Mutations in a nanobody modelled against the toxin YoeB

Target, the bacterial toxin YoeB: MWRIQESPEVYFELIESPELVQKKYIIWKDLVKQSGPFLPGKGWSTEKLSGPLQGFYSARLNKKWRVIFEFSGKVKIVGVRSVTPHLYSKVSRKI

Starting nanobody binder, numbered sequentially along the chain: EVQLVESGGGLVQAGGSLRLSCVASGIDISIFSMAWYRQPPGNERDWVATIGNSGTSYADSVKGRFTVSRDNAKNTLYLQMNSLEPEDTATYYCWDNFNQIWGQGTLVTVSS

A model of the two together, with the target as the first chain:
Amino acid sequence: MWRIQESPEVYFELIESPELVQKKYIIWKDLVKQSGPFLPGKGWSTEKLSGPLQGFYSARLNKKWRVIFEFSGKVKIVGVRSVTPHLYSKVSRKI
Amino acid sequence: EVQLVESGGGLVQAGGSLRLSCVASGIDISIFSMAWYRQPPGNERDWVATIGNSGTSYADSVKGRFTVSRDNAKNTLYLQMNSLEPEDTATYYCWDNFNQIWGQGTLVTVSS
């Protein structure tokens, strides 16, 4: 079973997000805890990022909102870095 | 509680080498990614290199010259800097992105 840890920024990003995004994020977390970070199908569209975001992954919560995360397979922890509607170029400046 | 302490900076001639260290306490640097940034005099902090579980990445300006690594037993992050140029002059910081914690910085001055 996988554990999820959230960067401090995530709390503030979630309270600013739409309620439906918050609900979808909870569903995403529950599935990741059971199955790990690479969820099959159904629009999650988990992808590996490149460039300054190399080592991070993105999953879709809706058309705009993404979960940006990294993980350690050795200890089975997913670290959520951001939940954001911003373009990946803007997220990379924060990292 | 969480603390990052950089060391190894100094004055070096162009073409020279330095190795920077960042000793961490209060966190395990092996779990998530760690990075080096640098701040040239009078400028903003620029990303230099990242090391994580899926590998390493580098800014174009340092590729082939700098190597990031970590020693998990010593909880220490390293930056090996070779073929230094005057444009590499900056204060270098290690960065824990997940916890959003900076080190104090170590100054590198590269003379021509």

Every structure and outcome described here was computed, and none was measured.

1. The first design made the mutation S54T in the binder's CDR2, and predicted binding was essentially unchanged. Serine had hydrogen-bonded to target Q54 through its backbone, and threonine also bonded to that residue. One small polar side chain appeared to serve as well as the other, and the starting sequence remained the working design.

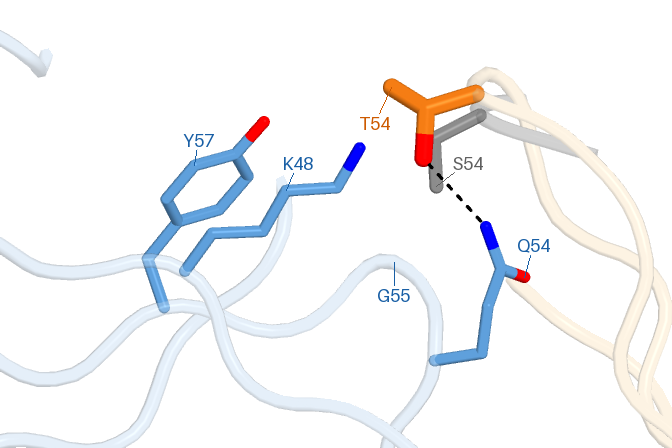
S54T beside target K48, Q54, G55 and Y57, with the old side chain gray, the new one orange and target residues blue. Only one of the repeated predictions is pictured each time, with dashes for its possible hydrogen bonds; only those that persist from model to model count as bonds in the text.

2. S57G+F98P scored below the working design. In CDR2, glycine gave up serine's packing on target Q54. In CDR3, proline kept a backbone hydrogen bond to target S7 but lost the phenylalanine's packing against Q5, E6, S7 and G79. Either loss of contact could have been responsible, and neither mutation was kept.

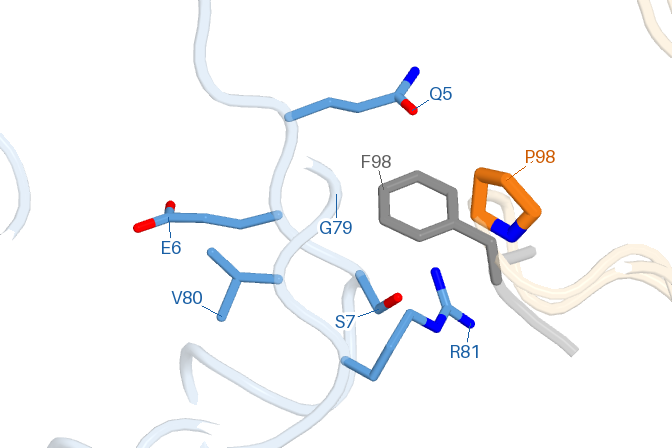
F98P with target Q5, E6, S7 and G79 to R81.

3. With N99R in CDR3, the modelled interface improved. Asparagine had made no lasting contact, whereas the longer arginine packed on target P8. The binder also shifted: its T50 and N97 gained hydrogen bonds to the backbone of target P52, while bonds to target E70, S7 and E9 were lost. The benefit may have come from the new packing or from this repositioning. N99R entered the working design.

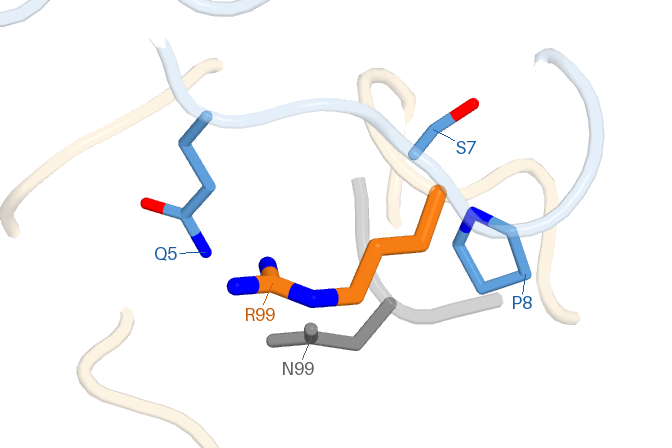
N99R near target Q5, S7 and P8.

4. R99L was expected to hurt binding and was set aside. Leucine only grazed target P8, on which arginine had packed, and binder N97 lost its bond to the backbone of target P52. This suggested that the position needed arginine's reach more than a hydrophobic side chain.

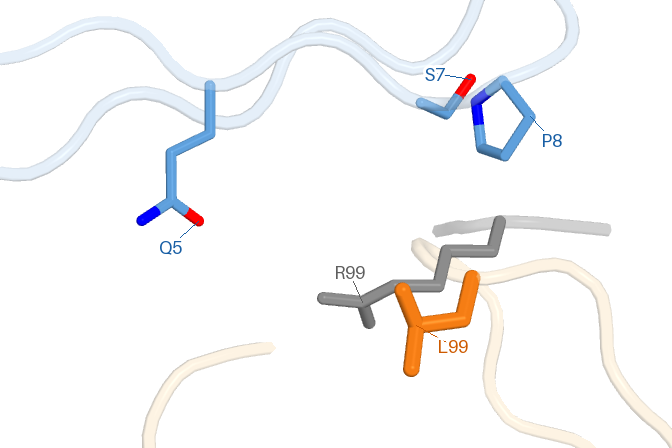
R99L near target Q5, S7 and P8.

5. Predicted binding was much weaker with F98T. The binder's phenylalanine had lain across target Q5, E6, S7, G79, V80 and R81, a patch formed largely by strands. Threonine gained a hydrogen bond to target E70 but, within that patch, packed only on G79. One polar contact apparently could not replace the broad coverage of an aromatic ring, so F98 stayed.

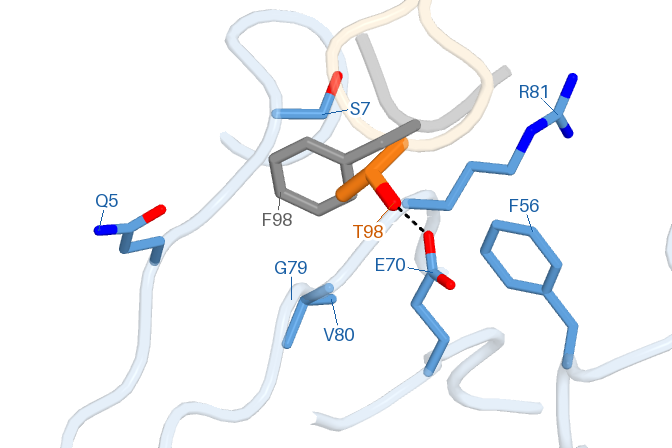
F98T with target Q5, S7, F56, E70 and G79 to R81.

6. The modelled interface deteriorated sharply with T50Y+Q100K. In CDR2, the bulky tyrosine lost threonine's hydrogen bond to the backbone of target P52 and merely brushed Q54, G55 and F56. In CDR3, lysine formed a salt bridge with target E9, but gave up glutamine's bond to the backbone of R81 and brought a positive charge near that arginine. The binder shifted as well. The damage could not be assigned to either mutation, and both were dropped.

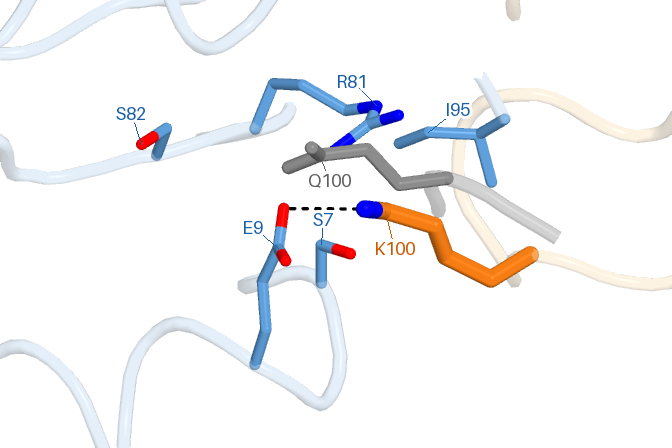
Q100K among target S7, E9, R81, S82 and I95.

7. R99N+Q100E was computed to be unfavorable, leaving the working design as it was. Restoring asparagine at binder position 99 removed most of the contact with target P8. Glutamate at 100 formed a salt bridge with target R81 but sat close to the like charge of E9. Binder T50 and N97 also lost their bonds to the backbone of target P52.

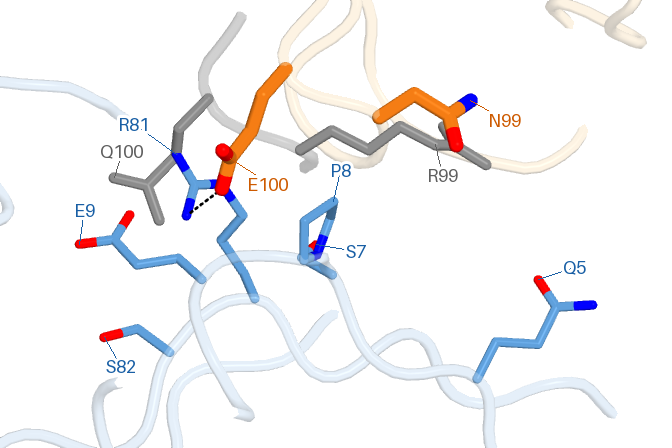
R99N+Q100E with target Q5, S7, P8, E9, R81 and S82.

8. F98Y scored far below the working design and was discarded. Tyrosine packed on the same target residues as phenylalanine, and although binder R99 lost its packing on target P8, the contacts did not explain so large a drop. Possibly the added hydroxyl was poorly accommodated in a site suited to a wholly nonpolar ring.

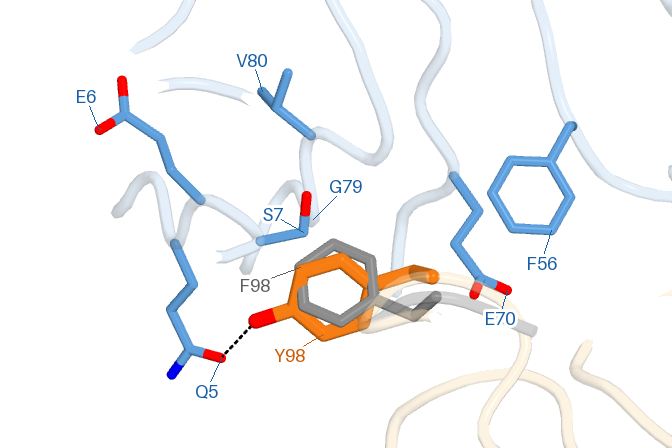
F98Y with target Q5 to S7, F56, E70, G79 and V80.

9. Q100E on its own weakened predicted binding, so it could have accounted for the decline in design 7. Glutamate again exchanged glutamine's bond to the backbone of target R81 for a salt bridge with that residue. Repulsion from nearby target E9, together with the lost bond, probably outweighed the attraction. The mutation was not retained.

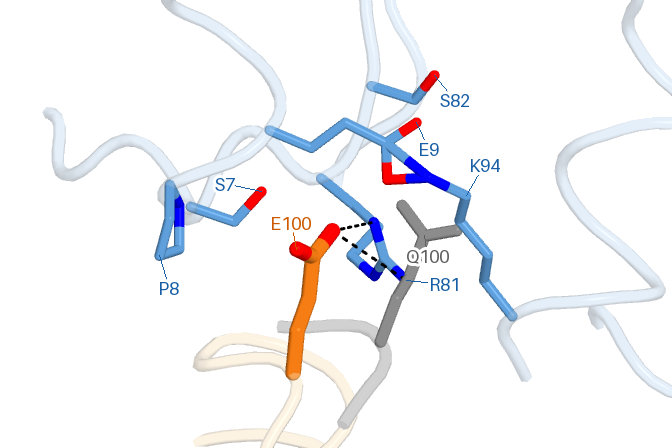
Q100E among target S7 to E9, R81, S82 and K94.

10. S54T, now in the presence of binder R99, again made no appreciable difference to predicted binding. Serine had only skimmed target G55, and threonine made similarly faint contact with K48, Q54, G55 and Y57. Neither engaged this part of the target firmly, and serine was left in place.

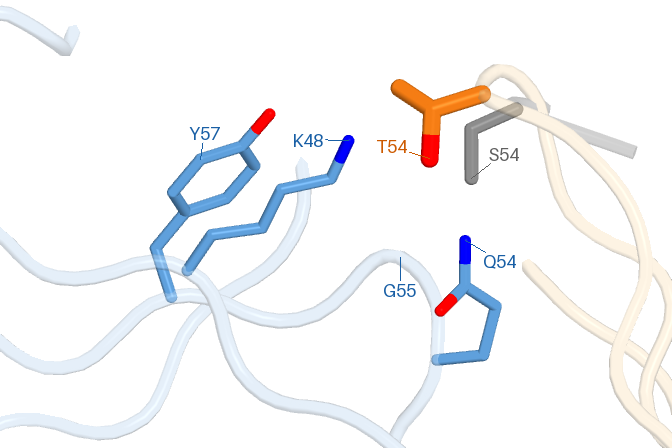
S54T beside target K48, Q54, G55 and Y57.

11. S30G+G52S was computed to be favorable. Binder position 30, in CDR1, had no persistent target contact before or after. In CDR2, glycine 52 had also lacked one, but serine packed on target Q54 and hydrogen-bonded to it. Binder S54 gained a bond to the same glutamine, and binder S57 one to the backbone of target G51. These polar contacts offered a plausible explanation, although neither mutation was tested alone. Both joined the working design.

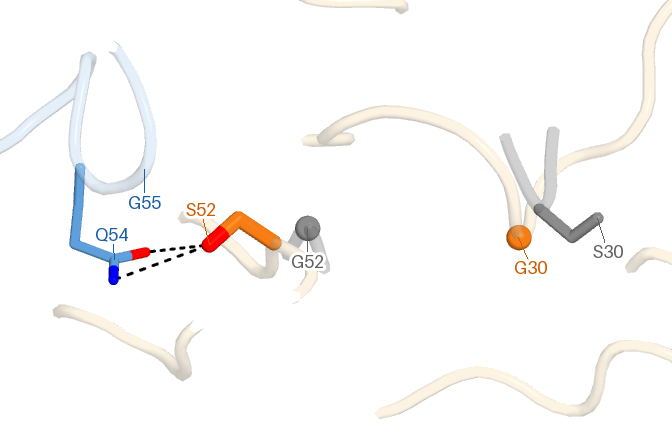
S30G+G52S, with target Q54 and G55.

12. Predicted binding became stronger with Q100R, which was carried forward. In the working design, glutamine had simply packed on target R81. Arginine packed on both E9 and R81, formed a salt bridge with E13, and hydrogen-bonded to S82 and the R81 backbone. Its long side chain and several hydrogen-bond donors seemed to link the acidic helix to the neighboring strand well enough to offset the like charge of R81.

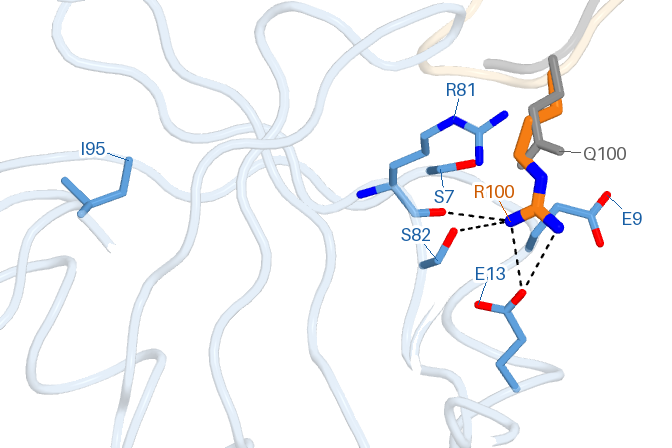
Q100R among target S7, E9, E13, R81, S82 and I95.

13. N97F+F98T, both in CDR3, was expected to hurt binding severely and was not adopted. Phenylalanine at 97 packed on target F56 and I95 but lost asparagine's hydrogen bonds to R81 and the P52 backbone. Threonine at 98 contacted target S7 and R81, leaving most of the former ring's patch uncovered. Because F98T alone had caused a large predicted loss in design 5, the separate effect of N97F remained unclear.

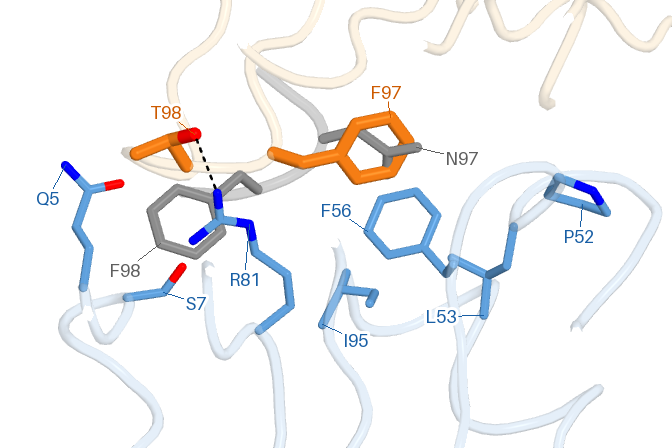
N97F+F98T with target Q5, S7, P52, L53, F56, R81 and I95.

14. The modelled interface deteriorated with S52T. Serine had packed on and hydrogen-bonded to target Q54, whereas threonine made only glancing contact with Q54 and G55. Binder N53 also lost its bond to the backbone of target F71. The extra methyl group may have kept the hydroxyl from lining up with the glutamine, and S52 was retained.

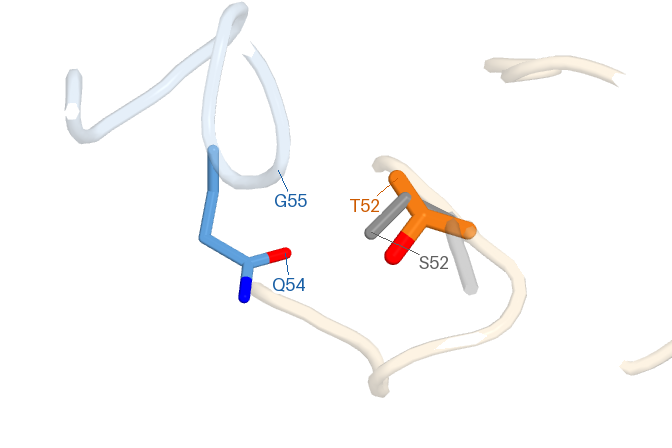
S52T next to target Q54 and G55.

15. T50S scored about level with the working design, which stayed unchanged. Serine lost threonine's packing on target P52 but preserved the hydrogen bond to its backbone. The hydroxyl therefore seemed to matter more here than the methyl group.

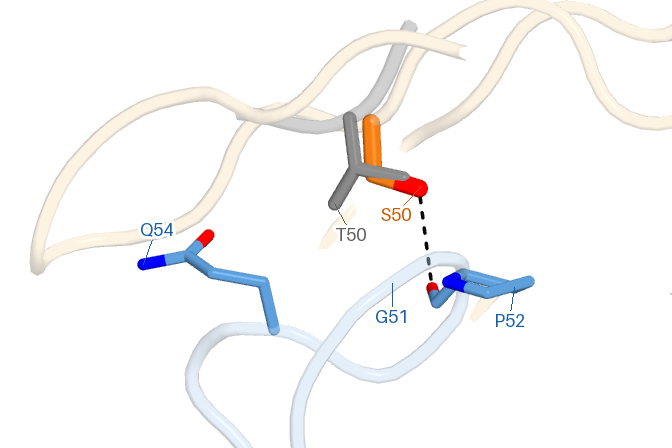
T50S next to target G51, P52 and Q54.

16. T50I gave weaker predicted binding and was not kept. Isoleucine, branched like threonine but lacking a hydroxyl, could not make the bond to the backbone of target P52 and only lightly touched G51, P52, Q54 and F56. Binder S57 also lost its bond to the G51 backbone. Together with the serine and tyrosine variants, this suggested that the target loop preferred a small hydrogen-bonding partner.

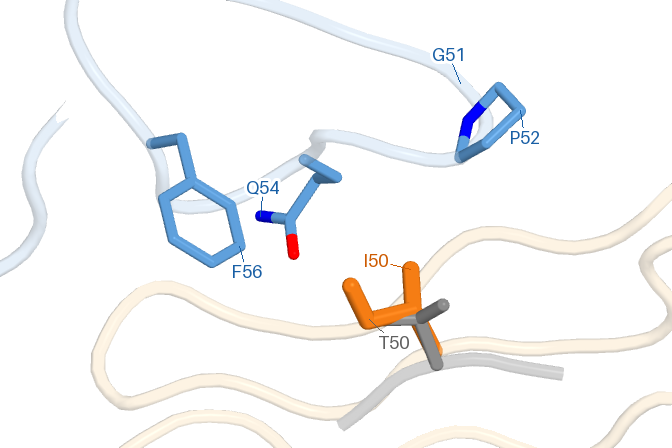
T50I next to target G51, P52, Q54 and F56.

The best design overall was design 12, which carried S30G+G52S+N99R+Q100R. It scored far above the starting nanobody, and its interface was predicted with confidence.

Final sequence: EVQLVESGGGLVQAGGSLRLSCVASGIDIGIFSMAWYRQPPGNERDWVATISNSGTSYADSVKGRFTVSRDNAKNTLYLQMNSLEPEDTATYYCWDNFRRIWGQGTLVTVSS

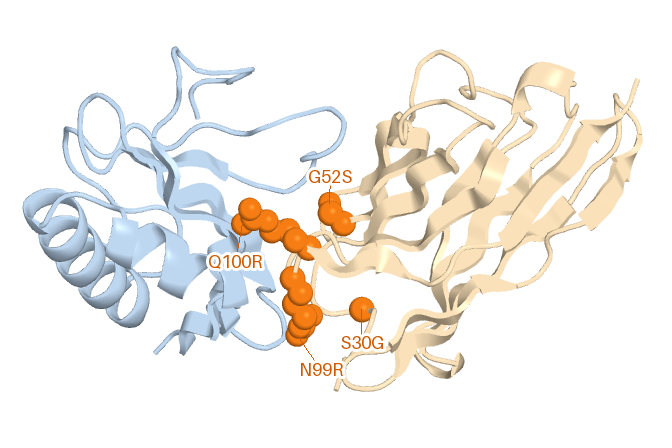
The whole final complex, with the target pale blue, the binder pale orange and side chains that differ from the start as orange spheres.

In CDR3, the predictions favored phenylalanine at binder position 98, spread over target Q5 to S7 and G79 to R81. Arginine was preferred at 99, where it reached target P8, and at 100, where it paired with E13 and bonded to R81 and S82. Binder N97 bridged target P52 and R81, though its contribution was never isolated. The same caution applied to the unmutated binder residues F32, S33, W47 and N53, which supplied further contacts.

In CDR2, the predictions favored small hydroxyl-bearing side chains against the target loop from G51 to F56: threonine or serine at 50 for the P52 backbone, and serine at 52 for Q54. Binder position 54 accepted either. The choices to avoid, as modelled, were threonine or even tyrosine at 98, leucine or asparagine at 99, a negative charge at 100 beside target E9, the added branch of threonine at 52, and a larger side chain at 50 that gave up the backbone hydrogen bond.